# Mutations in a minibinder directed at a Comamonadaceae acylphosphatase

Target acylphosphatase: MADVTYRLVICGLVQGVFYRGSMVSRANALGLRGWVRNRLDGSVEAVVQGEATEVNRMVEWARRGPSNAVVTSVNIFPSEGDFVGFQLREST

Starting 87-residue minibinder: SVEEKLKMLREIMEKLVENAKTAEEARKAAEEILKEMAEVMGLTEEEVNFLRGLVENSLKDFNAEYSPSAMVNFFMDYLELREEALQ

Predicted structure:
């Protein structure tokens, strides 16, 4: 019943492939909250919050990403926060 | 069939993005793609507005986000996700 929250750092050829938009679309389909952004080092960072089964589904999708992505790693960290919806954030 | 519609839409999308080389051209291509998706797959106005917002936000960082094939695959991935949800 309790929600889980993870922070993901996704490495590889993951920018320039609509990774952020694809994650937002999937998060909405799974009923998940959080955000996603590009980082200046070339990785994608996200926070994903919701029901554990659905969060795990998102993590497994993140290992593949959208069709044009080449994901080499997904680093997972416990996180926290209280999020409304799933937001596409600007690069930092 | 759904498979035939998806094949037709991919071909239309690829044609529409073929010569889009600026953010404005990509935005215009996306609008035409959304129109075709709505007509062929019956997307609601809410779904169209949602997708438009994602594309517009992604294109704010055009050089880091855009390639023609990535945009086509983004829309095709959405349609596949949508069809799974309708089952």
């Amino acid at each position: 019943m309790a929600d889980v929250t993870y922070r993901l750092v996704i490495c590889g050829l993951v920018q320039g492939v609509f990774y952020r938009g694809s994650m937002v679309s999937r998060a909405n389909a799974l009923g998940l909250r959080g955000w996603v952004r590009n980082r200046l080092d070339g990785s994608v960072e996200a926070v994903v919050q919701g029901e554990a089964t659905e969060v795990n589904r998102m993590v497994e999708w993140a290992r593949r990403g959208p069709s044009n992505a080449v994901v080499t790693s997904v680093n997972i960290f416990p996180s926290e926060g209280d999020f409304v919806g799933f937001q596409l954030r600007e690069s930092t | 069939s759904v498979e035939e519609k998806l094949k037709m839409l991919r071909e239309i999308m690829e044609k529409l993005v073929e010569n889009a080389k600026t953010a404005e051209e990509a935005r215009k291509a996306a609008e035409e793609i959304l129109k075709e998706m709505a007509e062929v797959m019956g997307l609601t106005e809410e779904e169209v507005n949602f997708l438009r917002g994602l594309v517009e936000n992604s294109l704010k960082d055009f050089n880091a986000e855009y390639s023609p094939s990535a945009m086509v695959n983004f829309f095709m991935d959405y349609l596949e996700l949508r069809e799974e949800a309708l089952q």

The site centers on the target's G16–F18 loop and the following helix, flanked by target N38, S67, N68, L88 and S91. The binder meets it with helices 3 and 4 and their connecting loop. All structures and effects on binding are computed rather than measured, and may be mistaken.

Each variant is made from and compared with the baseline, the best design so far. Residues belong to the binder unless labeled as the target's.

## 1. S67T/S69Q

Loop residue S67 grazes target G16, and S69 in helix 4 hydrogen-bonds to target N68. The calculation is essentially indifferent to the pair, so the baseline stays. T67 remains peripheral and Q69 loses the hydrogen bond. Elsewhere, A70 gains contact with target N68, while E65 releases target R20 and N38. These polar links may contribute little, or the changes may offset one another.

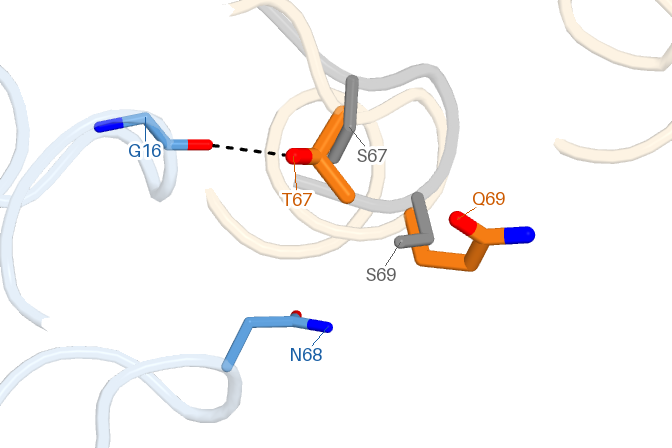
S67T/S69Q near target G16 and N68, with old side chains gray, new ones orange and target residues blue. Only one of the repeated predictions is pictured each time, with dashes for its possible hydrogen bonds; some don't hold up in repeat predictions, and the text doesn't count them.

## 2. M71R

M71 in helix 4 rests against target F18. Arginine is strongly disfavored by the calculation and is not kept. No reliable binding pose emerges, plausibly because a charged group suits this aromatic contact poorly.

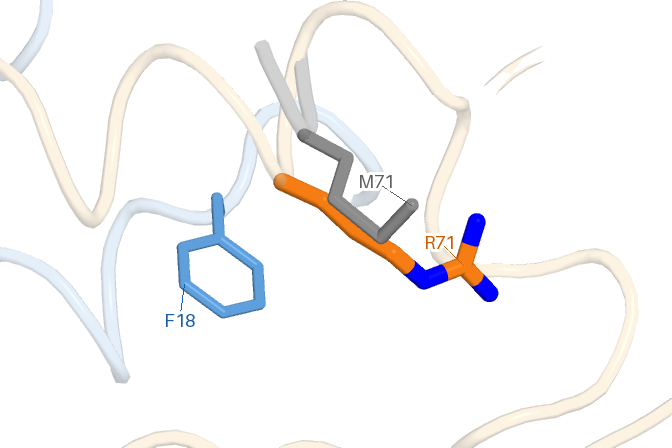
M71R beside target F18.

## 3. L54F/D61G/A64F

In helix 3, L54 contacts target V24 and D61 hydrogen-bonds to target S91; loop residue A64 shares a backbone hydrogen bond with target G16. The calculation strongly disfavors the combination. The binder cannot be placed with confidence, so crowding by the rings cannot be distinguished from helix loosening by glycine.

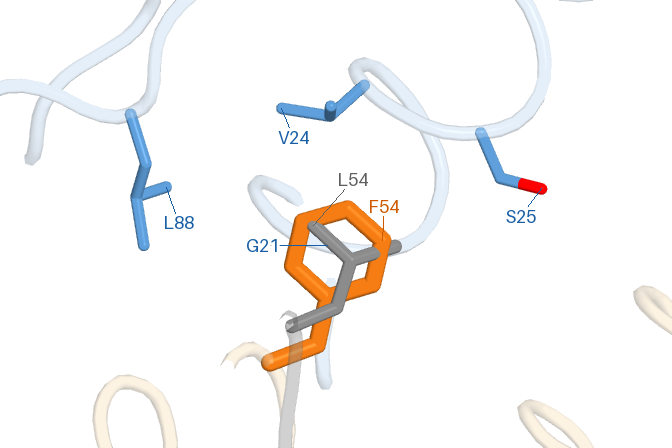
L54F among target G21, V24, S25 and L88.

## 4. D77F

D77 in helix 4 hydrogen-bonds to target S67. The mutation is strongly favored by the calculation and enters the baseline. F77 lies against target S22, R26 and W61, where its ring probably covers nonpolar surface that aspartate cannot use. Neighboring contacts also shift: D61 and N73 gain hydrogen bonds to target N38 and S67, respectively, while E65 loses its salt bridge to target R20.

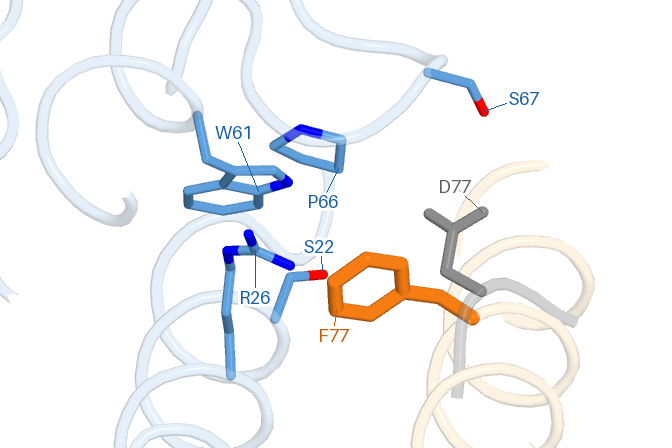
D77F with target S22, R26, W61, P66 and S67.

## 5. E18K/A70G

E18 in helix 1 has no persistent target contact, whereas A70 in helix 4 sits against target V17 and N68. This variant is strongly disfavored and is dropped. K18 stays off the interface, and G70 only brushes the target. Lost packing or a charge effect within the binder could contribute, but neither mutation is tested alone.

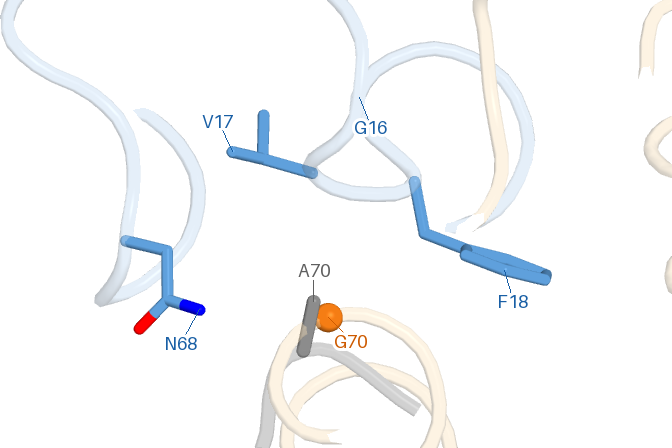
A70G near target G16, V17, F18 and N68.

## 6. L54Y/N73H/F74L

L54 contacts target G21 and V24. In helix 4, N73 hydrogen-bonds to target S67 and N68, and F74 covers target F18, G21 and S22. The calculation disfavors the set by a wide margin, finding no dependable pose. The close fit around target G21 may resist reshaping, although losing the N73 amide could also matter.

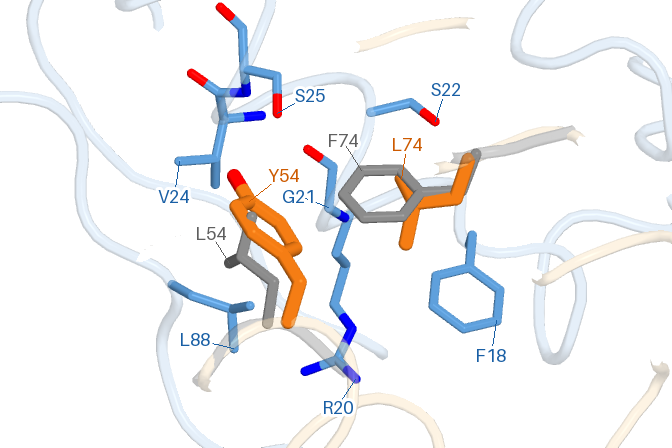
L54Y and F74L, overlaid on the baseline pose, near target F18, G21, S22 and V24.

## 7. L81A

L81, late in helix 4, leans on target S25 and R26. Shortening it to alanine is strongly disfavored, and the baseline stands. The modelled complex becomes uncertain, suggesting that leucine's nonpolar bulk helps seat this end of the helix.

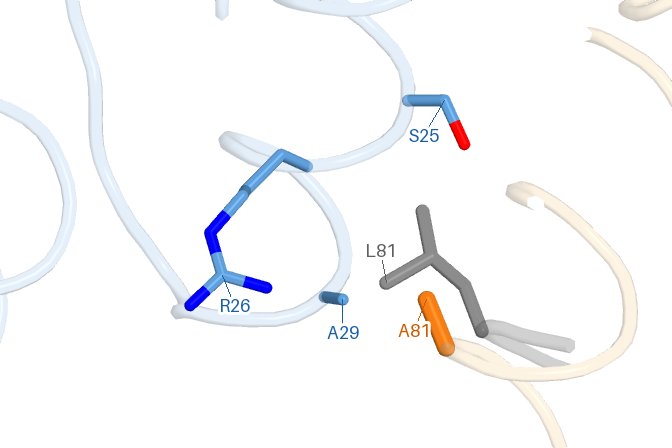
L81A opposite target S25, R26 and A29.

## 8. L54W/S58V/A70H

L54 meets target G21 and V24, S58 in helix 3 meets target F18, and A70 meets target V17 and N68. Together the mutations are heavily disfavored by the calculation. No convincing pose results. All three add bulk, so crowding is plausible, though its source is unresolved.

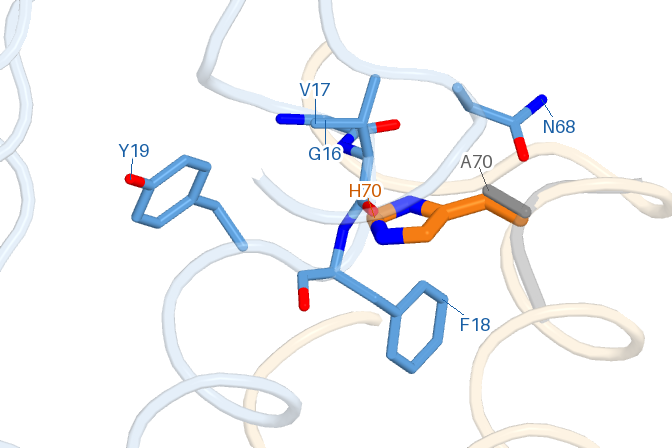
A70H, overlaid on the baseline pose, beside target G16–Y19 and N68.

## 9. K28E/F77D

K28 in helix 2 lacks a stable target contact, while F77 engages target S22, R26 and W61. The calculation strongly disfavors this pair. E28 remains uninvolved, and D77 merely skims target P66 and S67. Given variant 4, losing the ring is the likely cause, although K28E may contribute.

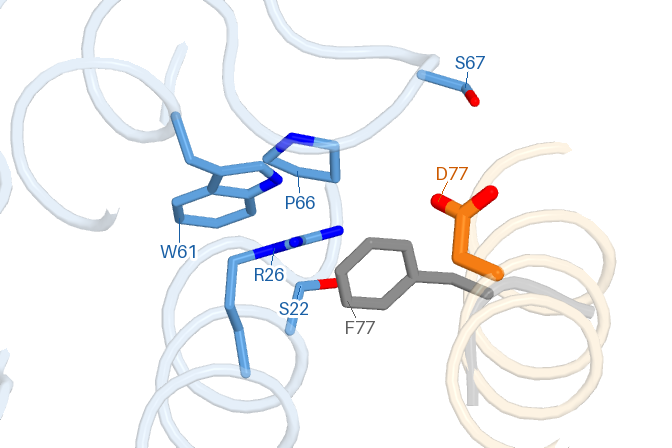
F77D with target S22, R26, W61, P66 and S67.

## 10. M71W/F74T

M71 and F74 both touch target F18, with F74 also reaching target G21 and S22. The variant is sharply disfavored and yields no trustworthy pose. Enlarging one side chain while making the other small and polar probably disrupts the hydrophobic fit around target F18.

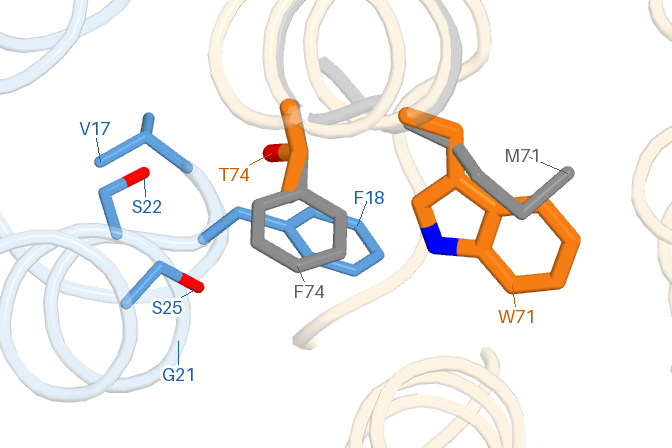
M71W/F74T, overlaid on the baseline pose, around target F18, G21 and S22.

## 11. F62M/F77N

Loop residue F62 makes no lasting target contact; F77 rests on target S22, R26 and W61. The calculation disfavors the pair, leaving the D77F design as the baseline. M62 adds no contact, and N77 only grazes target S22 and R26. A small polar residue seems a poor substitute for the ring even without a charge, though F62M is not separately assessed.

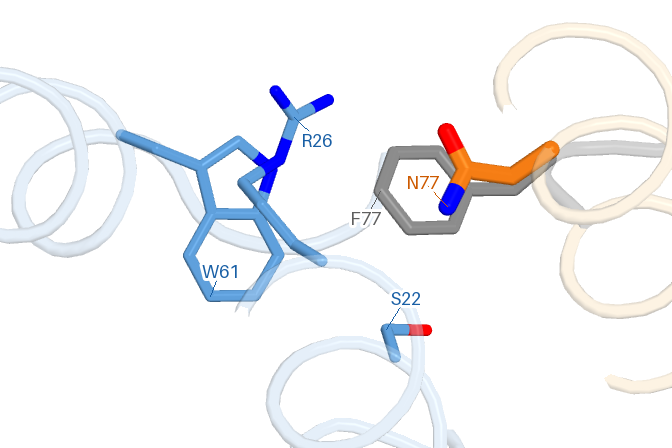
F77N facing target S22, R26 and W61.

## 12. S58E/E65K/A70G

S58 touches target F18, loop residue E65 has no consistent partner in this baseline, and A70 touches target V17 and N68. The combination is favored by the calculation, and all three mutations carry forward.

E58 hydrogen-bonds to the backbone of target G16, V17 and F18 and forms a salt bridge with target R20. K65 and G70 make only glancing contacts. Backbone amides beside an arginine suit a carboxylate, making E58 a plausible contributor, although this variant does not isolate it. A70G, also present in variant 5, is evidently tolerable here.

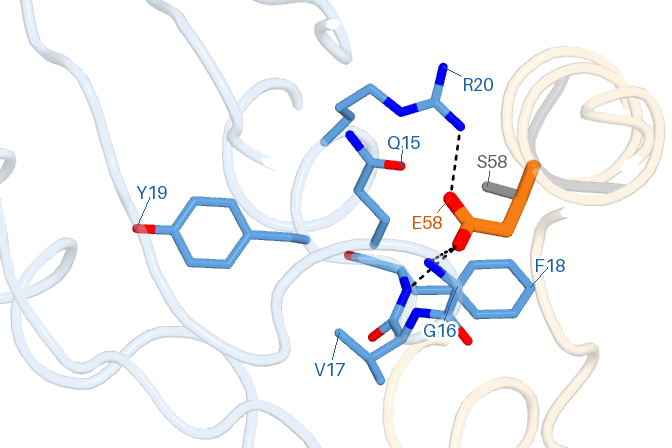
S58E beside target residues Q15–R20.

## 13. L16I/N57W

L16 in helix 1 does not engage the target; N57 in helix 3 hydrogen-bonds to target R20 and touches target L88. The calculation favors this variant, which becomes the baseline. W57 spreads across target L88, R89 and E90, with a backbone hydrogen bond to target R20, and K60 gains a salt bridge to target E90. The broad indole may explain the gain, but an internal effect of I16 cannot be excluded.

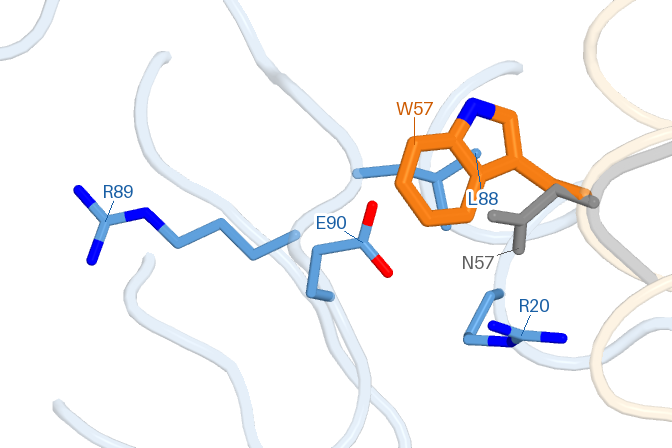
N57W with target R20, L88, R89 and E90.

## 14. W57N/E58M/G70Y

W57 covers target L88–E90, E58 engages target G16–F18 and R20, and G70 lightly touches target F18 and N68. These mutations are strongly disfavored and are discarded. With no reliable pose, the cause remains open: the variant removes both indole and carboxylate while adding a large ring where space may be limited.

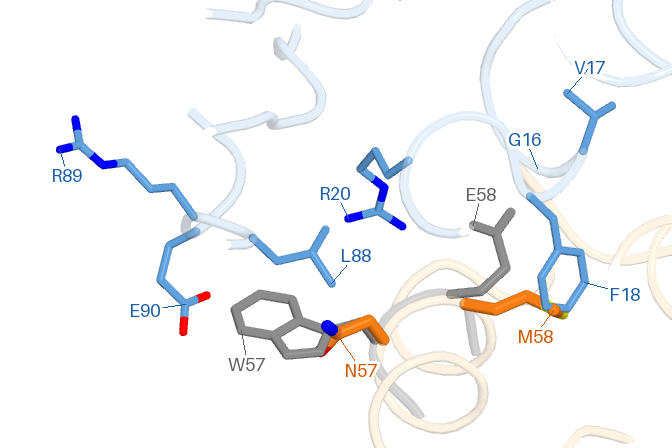
W57N and E58M, overlaid on the baseline pose, near target G16–F18, R20 and L88–E90.

## 15. E58N

E58 bonds to the target's G16–F18 backbone and pairs with target R20. Asparagine is disfavored by the calculation, so glutamate stays. N58 keeps hydrogen bonds to target V17 and F18 but loses the one to target G16, along with the salt bridge. This single mutation suggests that glutamate's charge, reach or both matter.

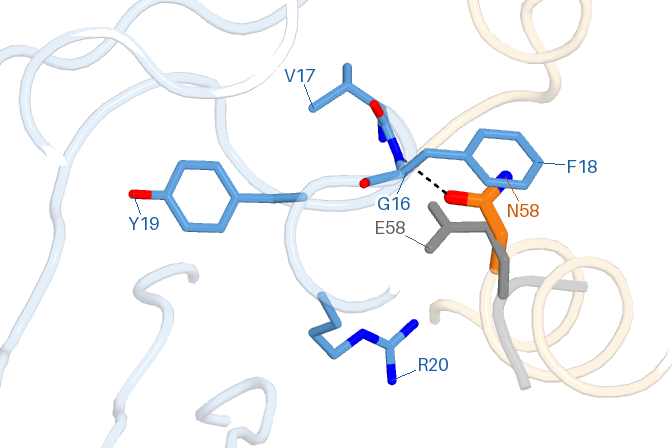
E58N beside target residues G16–R20.

## 16. L81G

L81 still lies against target S25 and R26. The calculation disfavors glycine, and leucine is retained. G81 makes no sustained contact, again suggesting a need for side-chain bulk. The contacts do not explain why the penalty is milder than for L81A, which arises on a different baseline.

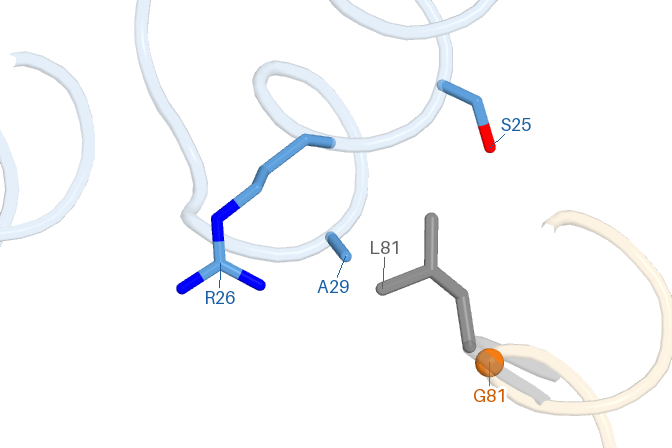
L81G opposite target S25, R26 and A29.

## The resulting design and the target's preferences

The best design carries L16I/N57W/S58E/E65K/A70G/D77F. It is strongly favored over the start, and its interface is predicted with confidence.

Final sequence: SVEEKLKMLREIMEKIVENAKTAEEARKAAEEILKEMAEVMGLTEEEVNFLRGLVEWELKDFNAKYSPSGMVNFFMFYLELREEALQ

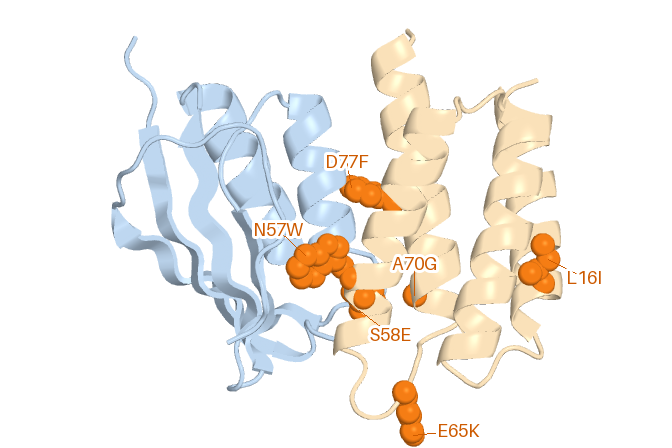
The final complex, with the target pale blue, the binder pale orange and side chains that differ from the start as orange spheres.

The predictions favor an aromatic ring at binder position 77 against target S22, R26 and W61, a glutamate at 58 reaching the target's G16–F18 backbone and R20, and leucine-sized bulk at 81. They also favor retaining the hydrophobic M71 and F74 around target F18, leucine at 54, and tryptophan at 57 along target L88–E90, although the evidence for 54, 57 and 74 comes only from combined mutations. Polar contacts from K60, D61, S69 and N73 complete the modelled interface, with their individual worth unresolved.

The predictions argue against arginine at 71, small polar residues at 77, truncation at 81 and loss of the carboxylate at 58. Large rings at 54 or 70 appear only in strongly disfavored combinations and are tentatively best avoided.